A nanobody against a single-stranded DNA-binding protein, one swap at a time

The target is a single-stranded DNA-binding protein from the Terrabacteria group, a member of a family that coats exposed single strands of DNA; the sequence used may be one domain of it: MAVRGLNKVFLIGNLGADPEMRYTPSGRAVTTFRLAVSRTWKDPNTGEQQQDTQWFRVVAWAQLAEICNRYLSRGRQVFVEGRLQTRSWEGQDGTRRYVTEVVAQDVVLLGAAPAVAEELPAIDLGVPPEEGLEEEEELPF

The binder is a nanobody of 115 residues, numbered sequentially along the chain, and it started as: QVQLQESGGGLVQAGGSLRLSCAASGSPVSENIVTWYRQAPGKQREWVATMLRSGQKLYASSVEGRFTLSRDNAKNTVYLQMNSLKPEDTAVYYCNLMRSGREYWGQGTQVTVSS

Predicted complex (target, then binder):
């Protein structure tokens, strides 16, 4: 009997830059983008509004890749349902490097046109190589 | 096994209307991203419209305002209402269902728009 787990992620956030679409050697479309997910709260001691932003790498395949590439742009708000996937590669210095990405299973396009994109902070998390990037077969349930 | 059957194609004069149907079995259309593509002879497959699981509808700029998606969950069918048809819309129209990265395709239905 196979052991089963649950791997689900739900995000609402804004794109930090335009998505990038590529085709794998096998011809499958893949689109990647970085998603800023912010929260705000009031500091209980000072009463001042505080903000924290977390960045996620999102990978979309096939039809979702084409939709994301066409309709998303810097600043656009999007809801993403997906799963986490960690992959690794050897860096130029010989060290093993890792990235955790959200593999999108569904999206909902939110918000208006990207006129507010310039208000998002620019974050450079590095660009992992595309080696080892692969779409997994749908899991049985 | 998931199976799809497109229907509703045919010959129509420019300015006319057709409604395409994508009837599915083996998977609910409401649990899938449903996409219409089209392919004219000698051309690459072109994206036409997508209904996301939420019901959000997205259209290629070439068809926006003229084509409308709808879904009937009781019949497990997605429709593409095509109005104000142009000769450029002539193609075989394909339905695609996608769930968790796995996709399913129909055999296509021919739409021919005469001038």
């Amino acid at each position: 009997m196979a052991v089963r787990g649950l791997n689900k992620v739900f995000l609402i956030g804004n794109l930090g830059a335009d998505p990038e679409m590529r085709y794998t050697p096998s011809g499958r479309a893949v689109t990647t983008f970085r998603l800023a997910v912010s929260r705000t709260w009031k500091d209980p001691n000072t009463g001042e509004q505080q903000q924290d932003t977390q960045w996620f790498r999102v990978v979309a395949w096939a039809q979702l890749a084409e939709i994301c590439n066409r309709y998303l742009s810097r600043g656009r708000q999007v809801f993403v349902e997906g799963r986490l996937q960690t992959r690794s590669w050897e860096g130029q210095d010989g060290t093993r490097r890792y990235v955790t990405e959200v593999v999108a299973q569904d999206v909902v396009l939110l918000g208006a046109a990207p006129a507010v994109a310039e208000e998002l902070p620019a974050i450079d998390l590095g660009v992992p190589p595309e080696e080892g990037l692969e779409e997994e077969e749908e899991l049985p349930f | 096994q998931v199976q799809l059957q497109e229907s509703g194609g045919g010959l129509v004069q420019a300015g006319g209307s057709l409604r395409l149907s994508c009837a599915a079995s083996g998977s609910p259309v409401s649990e899938n991203i449903v996409t219409w593509y089209r392919q004219a002879p000698g051309k690459q497959r072109e994206w036409v419209a997508t209904m996301l699981r939420s019901g959000q509808k997205l259209y290629a700029s070439s068809v926006e305002g003229r084509f409308t998606l709808s879904r009937d969950n009781a019949k497990n069918t997605v429709y593409l209402q095509m109005n104000s048809l142009k000769p450029e819309d002539t193609a075989v129209y394909y339905c695609n269902l996608m769930r968790s990265g796995r996709e399913y395709w129909g055999q296509g239905t021919q739409v021919t728009v005469s001038s």

Every structure described here, and every judgment of better or worse binding, came from a structure prediction model; nothing was measured in an assay.

The site on the target combines a helix, carrying Q63, L64, I67, R70 and Y71, with neighbouring strands that contribute F79, E81, R83 and the run from Q105 to L109. It offers greasy side chains (L64, I67, V107, V108, L109), acids (E81, D106) and bases (R28, R83). In the starting model, the binder's second CDR lay across much of this surface. L52 packed on V107, L58 on I67, Y71 and L109, and T50 on I67, while R53 formed salt bridges with E81 and D106. Q56 hydrogen-bonded to the backbone of L109. From the first CDR, I33 packed on L64. In the third CDR, N96 and E103 hydrogen-bonded to Q63. Each round below altered one or two binder residues and compared the result with the reference, meaning the best design so far.

The first round made the swap S54R, in the second CDR. The binder bearing S54R was predicted to engage the target more tightly than the starting design did, so it became the reference. S54 had made only slight contact with the target's V108. R54 packed on F79 and V108 and formed salt bridges with E81 and D106. A positive side chain placed beside two acids probably accounts for the gain, even though M98 lost its packing on L64.

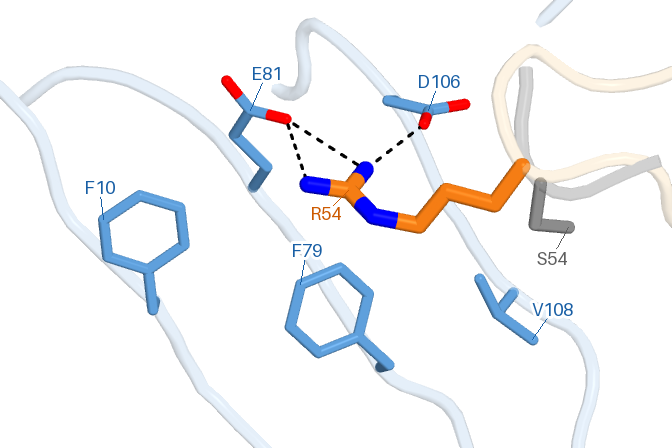
Close-up of S54R, with the old side chain in gray, the new one in orange, and target residues F10, F79, E81, D106 and V108 in blue. These views use one predicted model apiece and draw its polar contacts as dashes; the discussion ignores those that don't recur across predictions.

The next round tried Q56M, also in the second CDR. Should Q56M be made, the model indicated, recognition of the target would deteriorate severely; the reference stayed as it was. Q56 had packed on V108 and L109 while its side chain hydrogen-bonded to the backbone of L109. Methionine can pack but cannot replace that hydrogen bond, which may be the reason. The variant could not be placed with confidence, so its own contacts cannot be read.

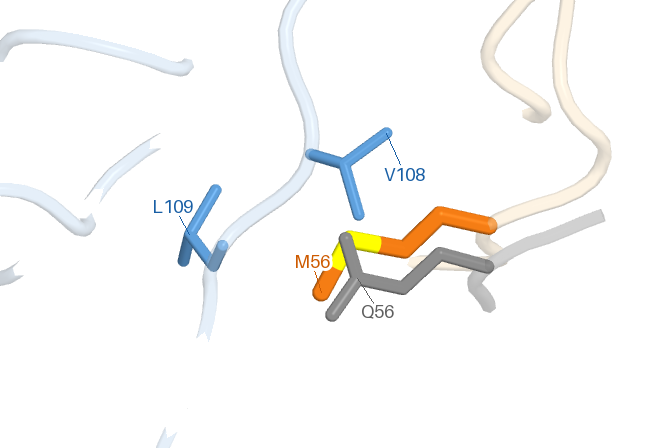
Close-up of Q56M, with target residues V108 and L109.

Then came L52I, two residues before R54. L52I was expected to weaken the complex with the target by a wide margin, and it was not carried forward. L52 had packed on V107. Isoleucine is just as greasy and similar in size, so the loss of a hydrophobic side chain cannot be the explanation. The model gave no dependable placement for the variant, and the contacts leave the result unexplained.

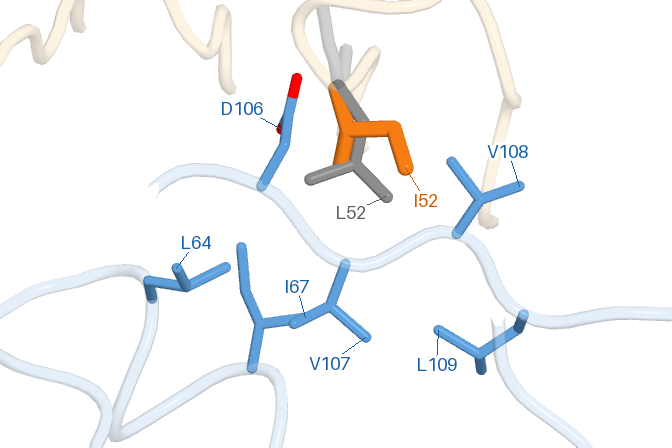
Close-up of L52I, with target residues L64, I67, D106, V107, V108 and L109.

I33T moved attention to the first CDR. The binder bearing I33T was predicted to engage the target less tightly than the reference, which was kept. I33 had packed on the target's L64. T33 lost that packing and made only marginal contact with Q63 and I67. Threonine is smaller and more polar, so it was probably a poorer partner for this greasy patch.

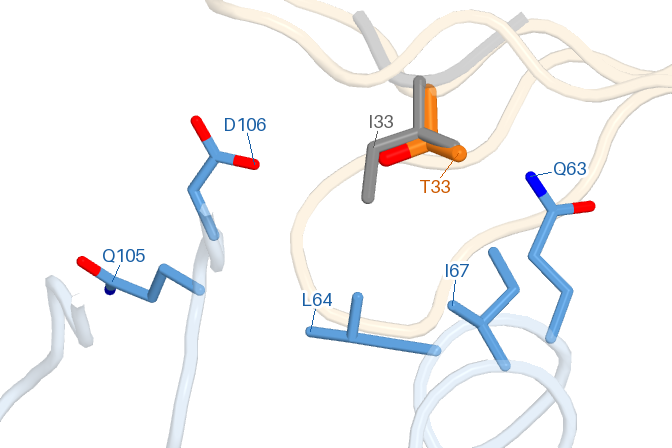
Close-up of I33T, with target residues Q63, L64, I67, Q105 and D106.

R102G followed, in the third CDR. Should R102G be made, the model indicated, recognition of the target would deteriorate; the reference again stood. Neither R102 nor G102 held a steady contact with the target. Elsewhere, R99 lost a salt bridge with E138, while R53 gained a hydrogen bond to the backbone of Q105. Glycine makes a chain more flexible, so a looser loop is one possible cause, but the contacts do not settle it.

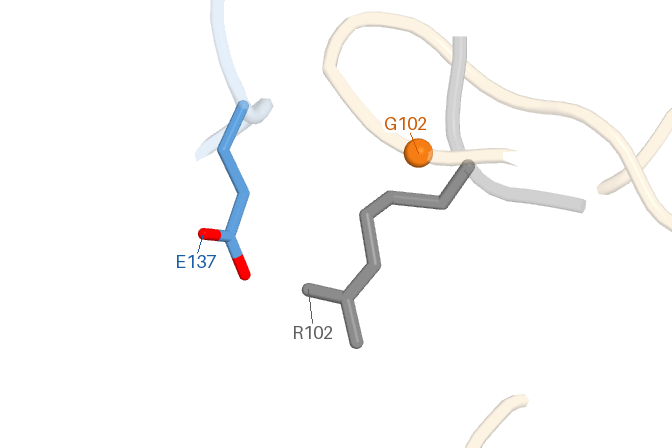
Close-up of R102G, with target residue E137.

The following round made L58F, near the end of the second CDR. L58F was expected to strengthen the complex with the target greatly, and it joined S54R in the reference. The list of partners did not change: both L58 and F58 packed on I67, Y71 and L109. The larger, aromatic side chain may simply have filled this greasy pocket better, though the contacts alone do not prove it.

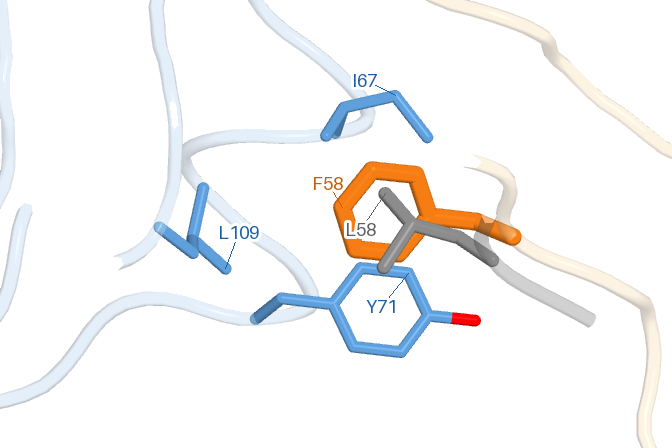
Close-up of L58F, with target residues I67, Y71 and L109.

F58W then put a still larger aromatic residue at the same position. The binder bearing F58W was predicted to engage the target far less tightly than the reference, so F58 was retained. F58 had packed on I67, Y71 and L109; no reliable placement was found for W58. Tryptophan is aromatic too, which suggests that its extra bulk was the difficulty.

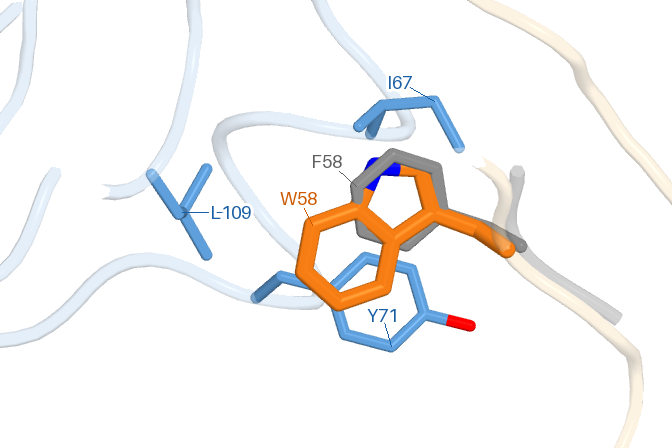
Close-up of F58W, with target residues I67, Y71 and L109.

R53T changed the residue just before R54. Should R53T be made, the model indicated, recognition of the target would continue about as before; the swap was not adopted. R53 had packed on D106, formed a salt bridge with E81 and hydrogen-bonded to D106 through its backbone. T53 kept the backbone hydrogen bond and added one from its side chain to D106, but gave up the salt bridge. The new hydrogen bond may have offset that loss.

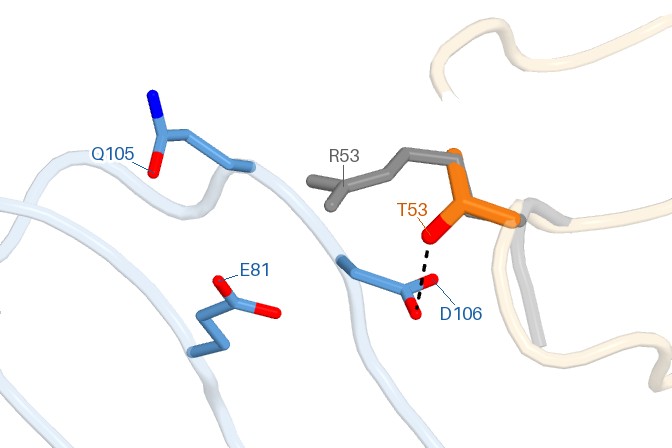
Close-up of R53T, with target residues E81, Q105 and D106.

Y59E came next, replacing a large aromatic residue with an acid. Y59E was expected to leave the complex with the target about unchanged, and the reference kept Y59. Both side chains lay at the margin of the interface, with no more than slight contact with Y71. With so little touching the target, even a drastic change of chemistry probably had little to disturb.

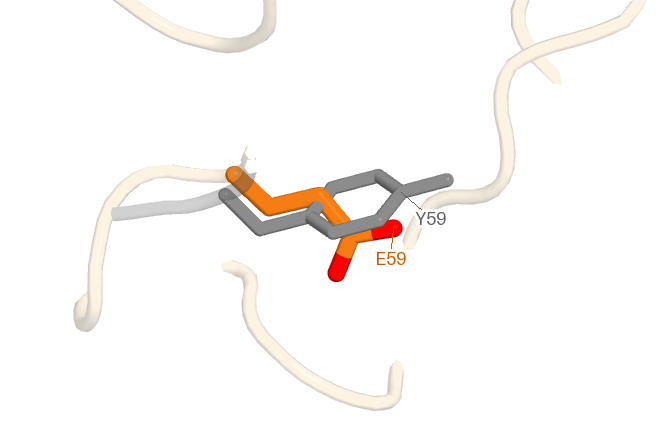
Close-up of Y59E, where no target residue lies close enough to be drawn.

The next round combined T50V and Q56Y, both in the second CDR. The binder bearing T50V and Q56Y was predicted to engage the target far less tightly than the reference, which was unchanged. T50 had packed on I67; Q56 had packed on V108 and L109 and hydrogen-bonded to the backbone of L109. The paired variant had no trustworthy placement, so its contacts are unknown, and the damage cannot be assigned to either swap.

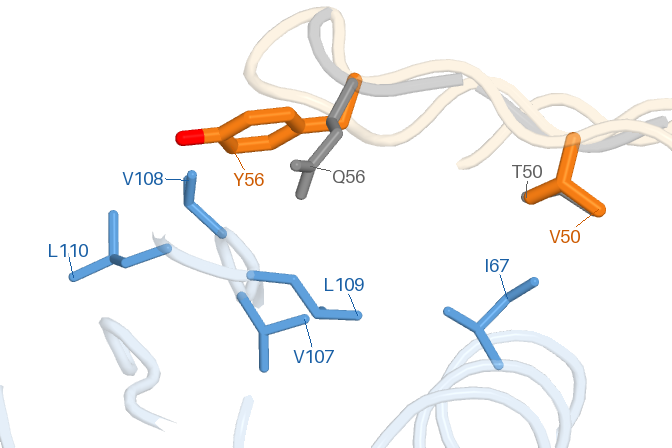
Close-up of T50V and Q56Y, laid onto the earlier design's pose, with target residues I67, V107, V108, L109 and L110.

E103F altered the third CDR. Should E103F be made, the model indicated, recognition of the target would continue about as before, and E103 remained. E103 had hydrogen-bonded to Q63; F103 instead packed on Q63 and A62. L52 also gained packing on L64, while Y37 lost a hydrogen bond to Q63, M98 its packing on A62, and G101 a backbone hydrogen bond to R28. These gains and losses may have roughly cancelled.

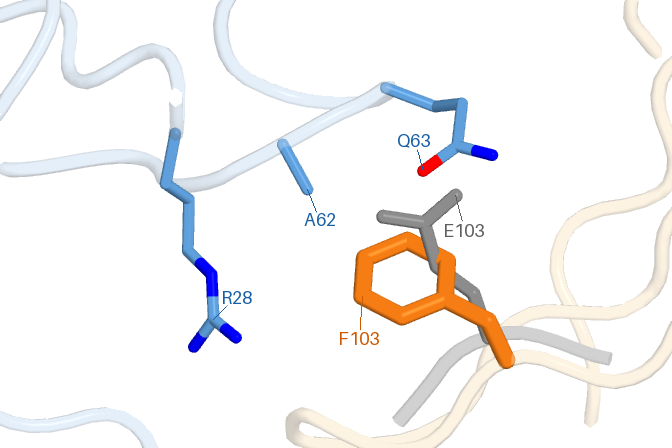
Close-up of E103F, with target residues R28, A62 and Q63.

S100D and G101I were then made together in the third CDR. S100D with G101I was expected to strengthen the complex with the target, and both swaps entered the reference. S100 had held no steady contact; D100 packed on R83 and Q105 and formed a salt bridge with R83. I101 kept the backbone hydrogen bond that G101 had made to R28 and added packing on W61. M98 gained packing on W61 and L64, and Y37 on Q63. An acid facing a base and a greasy side chain on an aromatic one both suit the site, but the round does not show how much each contributed.

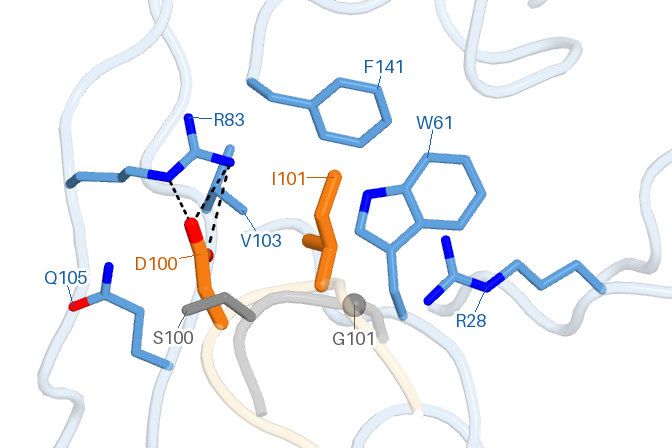
Close-up of S100D and G101I, with target residues R28, W61, R83, V103, Q105 and F141.

F58I returned to the second CDR. The binder bearing F58I was predicted to engage the target less tightly than the reference, so F58 stayed. I58 still packed on I67, Y71 and L109. W47 gained packing on I67, while T50 lost its own packing there. Isoleucine is smaller than phenylalanine and not aromatic, so it probably filled the pocket less well.

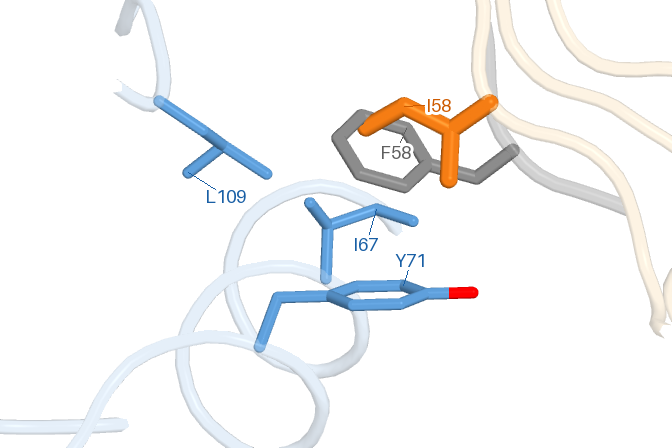
Close-up of F58I, with target residues I67, Y71 and L109.

T50S was next paired with F58L. Should T50S and F58L be made, the model indicated, recognition of the target would deteriorate; neither was kept. T50 had packed on I67, whereas S50 made only slight contact with it. L58 reached the same I67, Y71 and L109 as F58. Y59 gained a backbone hydrogen bond to Y71 and M98 gained packing on Q63, but Y37 lost its hydrogen bond to Q63. Both new side chains are smaller than the old ones, and the two effects cannot be separated.

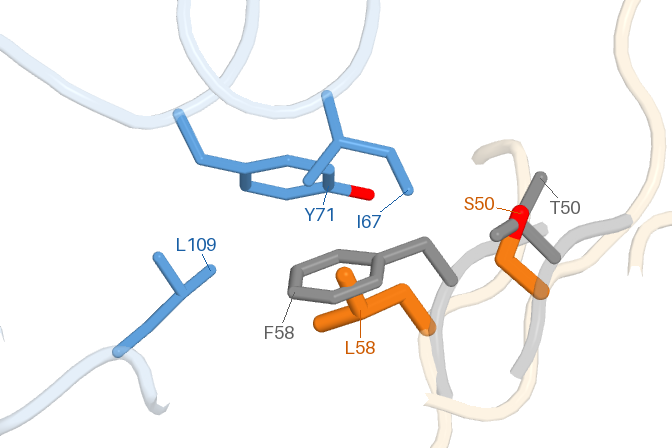
Close-up of T50S and F58L, with target residues I67, Y71 and L109.

R102N revisited the third CDR. R102N was expected to leave the complex with the target about unchanged, and R102 was retained. Arginine and asparagine alike made only slight contact with R28, and W47 gained packing on I67. Losing the positive charge cost little in the model, so that charge was probably not important here.

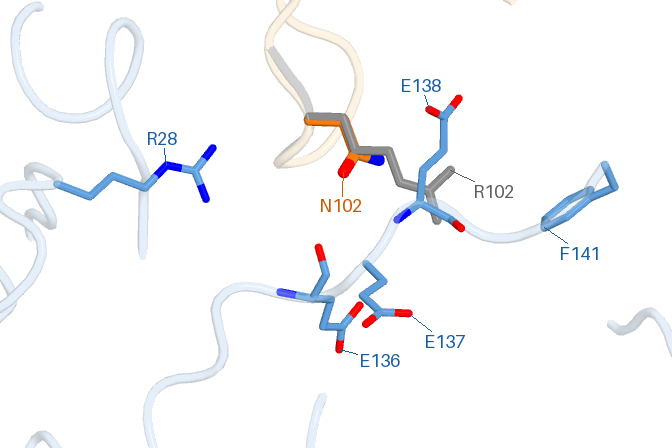
Close-up of R102N, with target residues R28, E136, E137, E138 and F141.

Q56M was then made together with F58L. The binder bearing Q56M and F58L was predicted to engage the target less tightly than the reference, which was left as it was. Q56 had packed on L109 and hydrogen-bonded to its backbone. M56 packed on V108 and L109 but lacked the hydrogen bond. L58 kept F58's three partners, W47 gained packing on I67, and Y37 lost its hydrogen bond to Q63. The missing hydrogen bond may have contributed, but the smaller residue at 58 arrived with it.

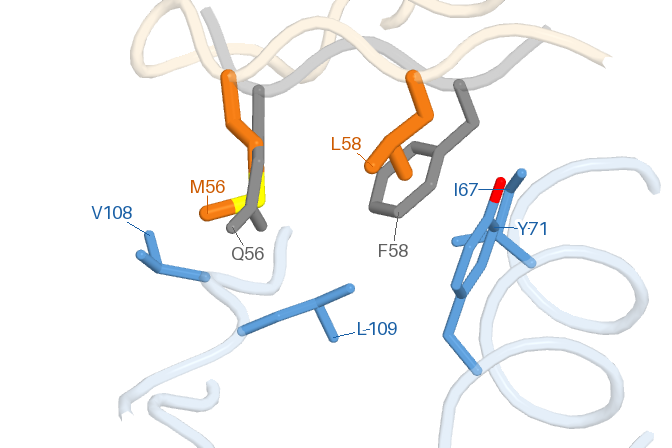
Close-up of Q56M and F58L, with target residues I67, Y71, V108 and L109.

The best design overall was therefore the reference carrying S54R, L58F, S100D and G101I, predicted to bind far better than the starting nanobody: QVQLQESGGGLVQAGGSLRLSCAASGSPVSENIVTWYRQAPGKQREWVATMLRRGQKFYASSVEGRFTLSRDNAKNTVYLQMNSLKPEDTAVYYCNLMRDIREYWGQGTQVTVSS

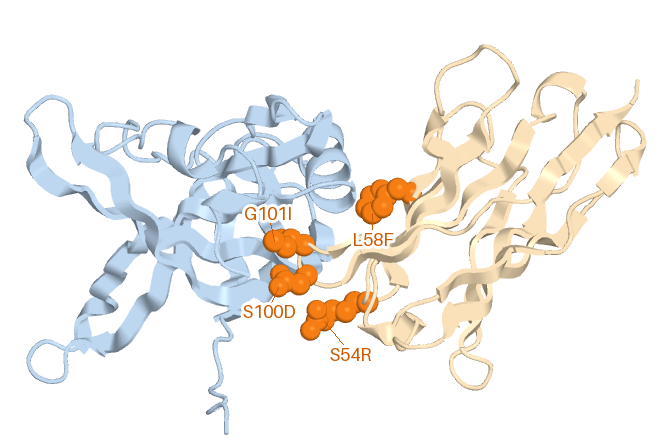
The whole final complex, with the target in pale blue, the binder in pale orange, and the side chains that differ from the start shown as orange spheres.

The predictions favor a binder that meets this target with a well-fitted greasy center and charges matched around it. Position 58 carries much of that center, against I67, Y71 and L109. Phenylalanine was favored there: leucine and isoleucine are smaller, tryptophan is larger, and each fared worse, although the later return to leucine was tested only alongside other swaps. Nearby, I33 should stay greasy to pack on L64. L52 should stay leucine, since even isoleucine was predicted to be very costly, for reasons the contacts do not reveal.

Position 56 favors glutamine, whose side chain can both pack on L109 and hydrogen-bond to its backbone. Methionine did badly alone, and both methionine and tyrosine did badly in pairs. T50 is best left alone, with less certainty, because it was changed only in company.

Among the charges, arginine at 54 suits the acids E81 and D106, while R53 beside it could become threonine at little predicted cost. Aspartate at 100 suits R83, and isoleucine at 101 suits W61, though these two were tested only as a pair. Position 103 tolerated either a hydrogen-bonding acid or a packing aromatic residue before that pair was added. Positions 59 and 102 offer little direct contact to improve, but glycine at 102 is best avoided. Above all, the predictions warn against excess bulk at 58 and against giving up the hydrogen bond at 56 for greasiness alone.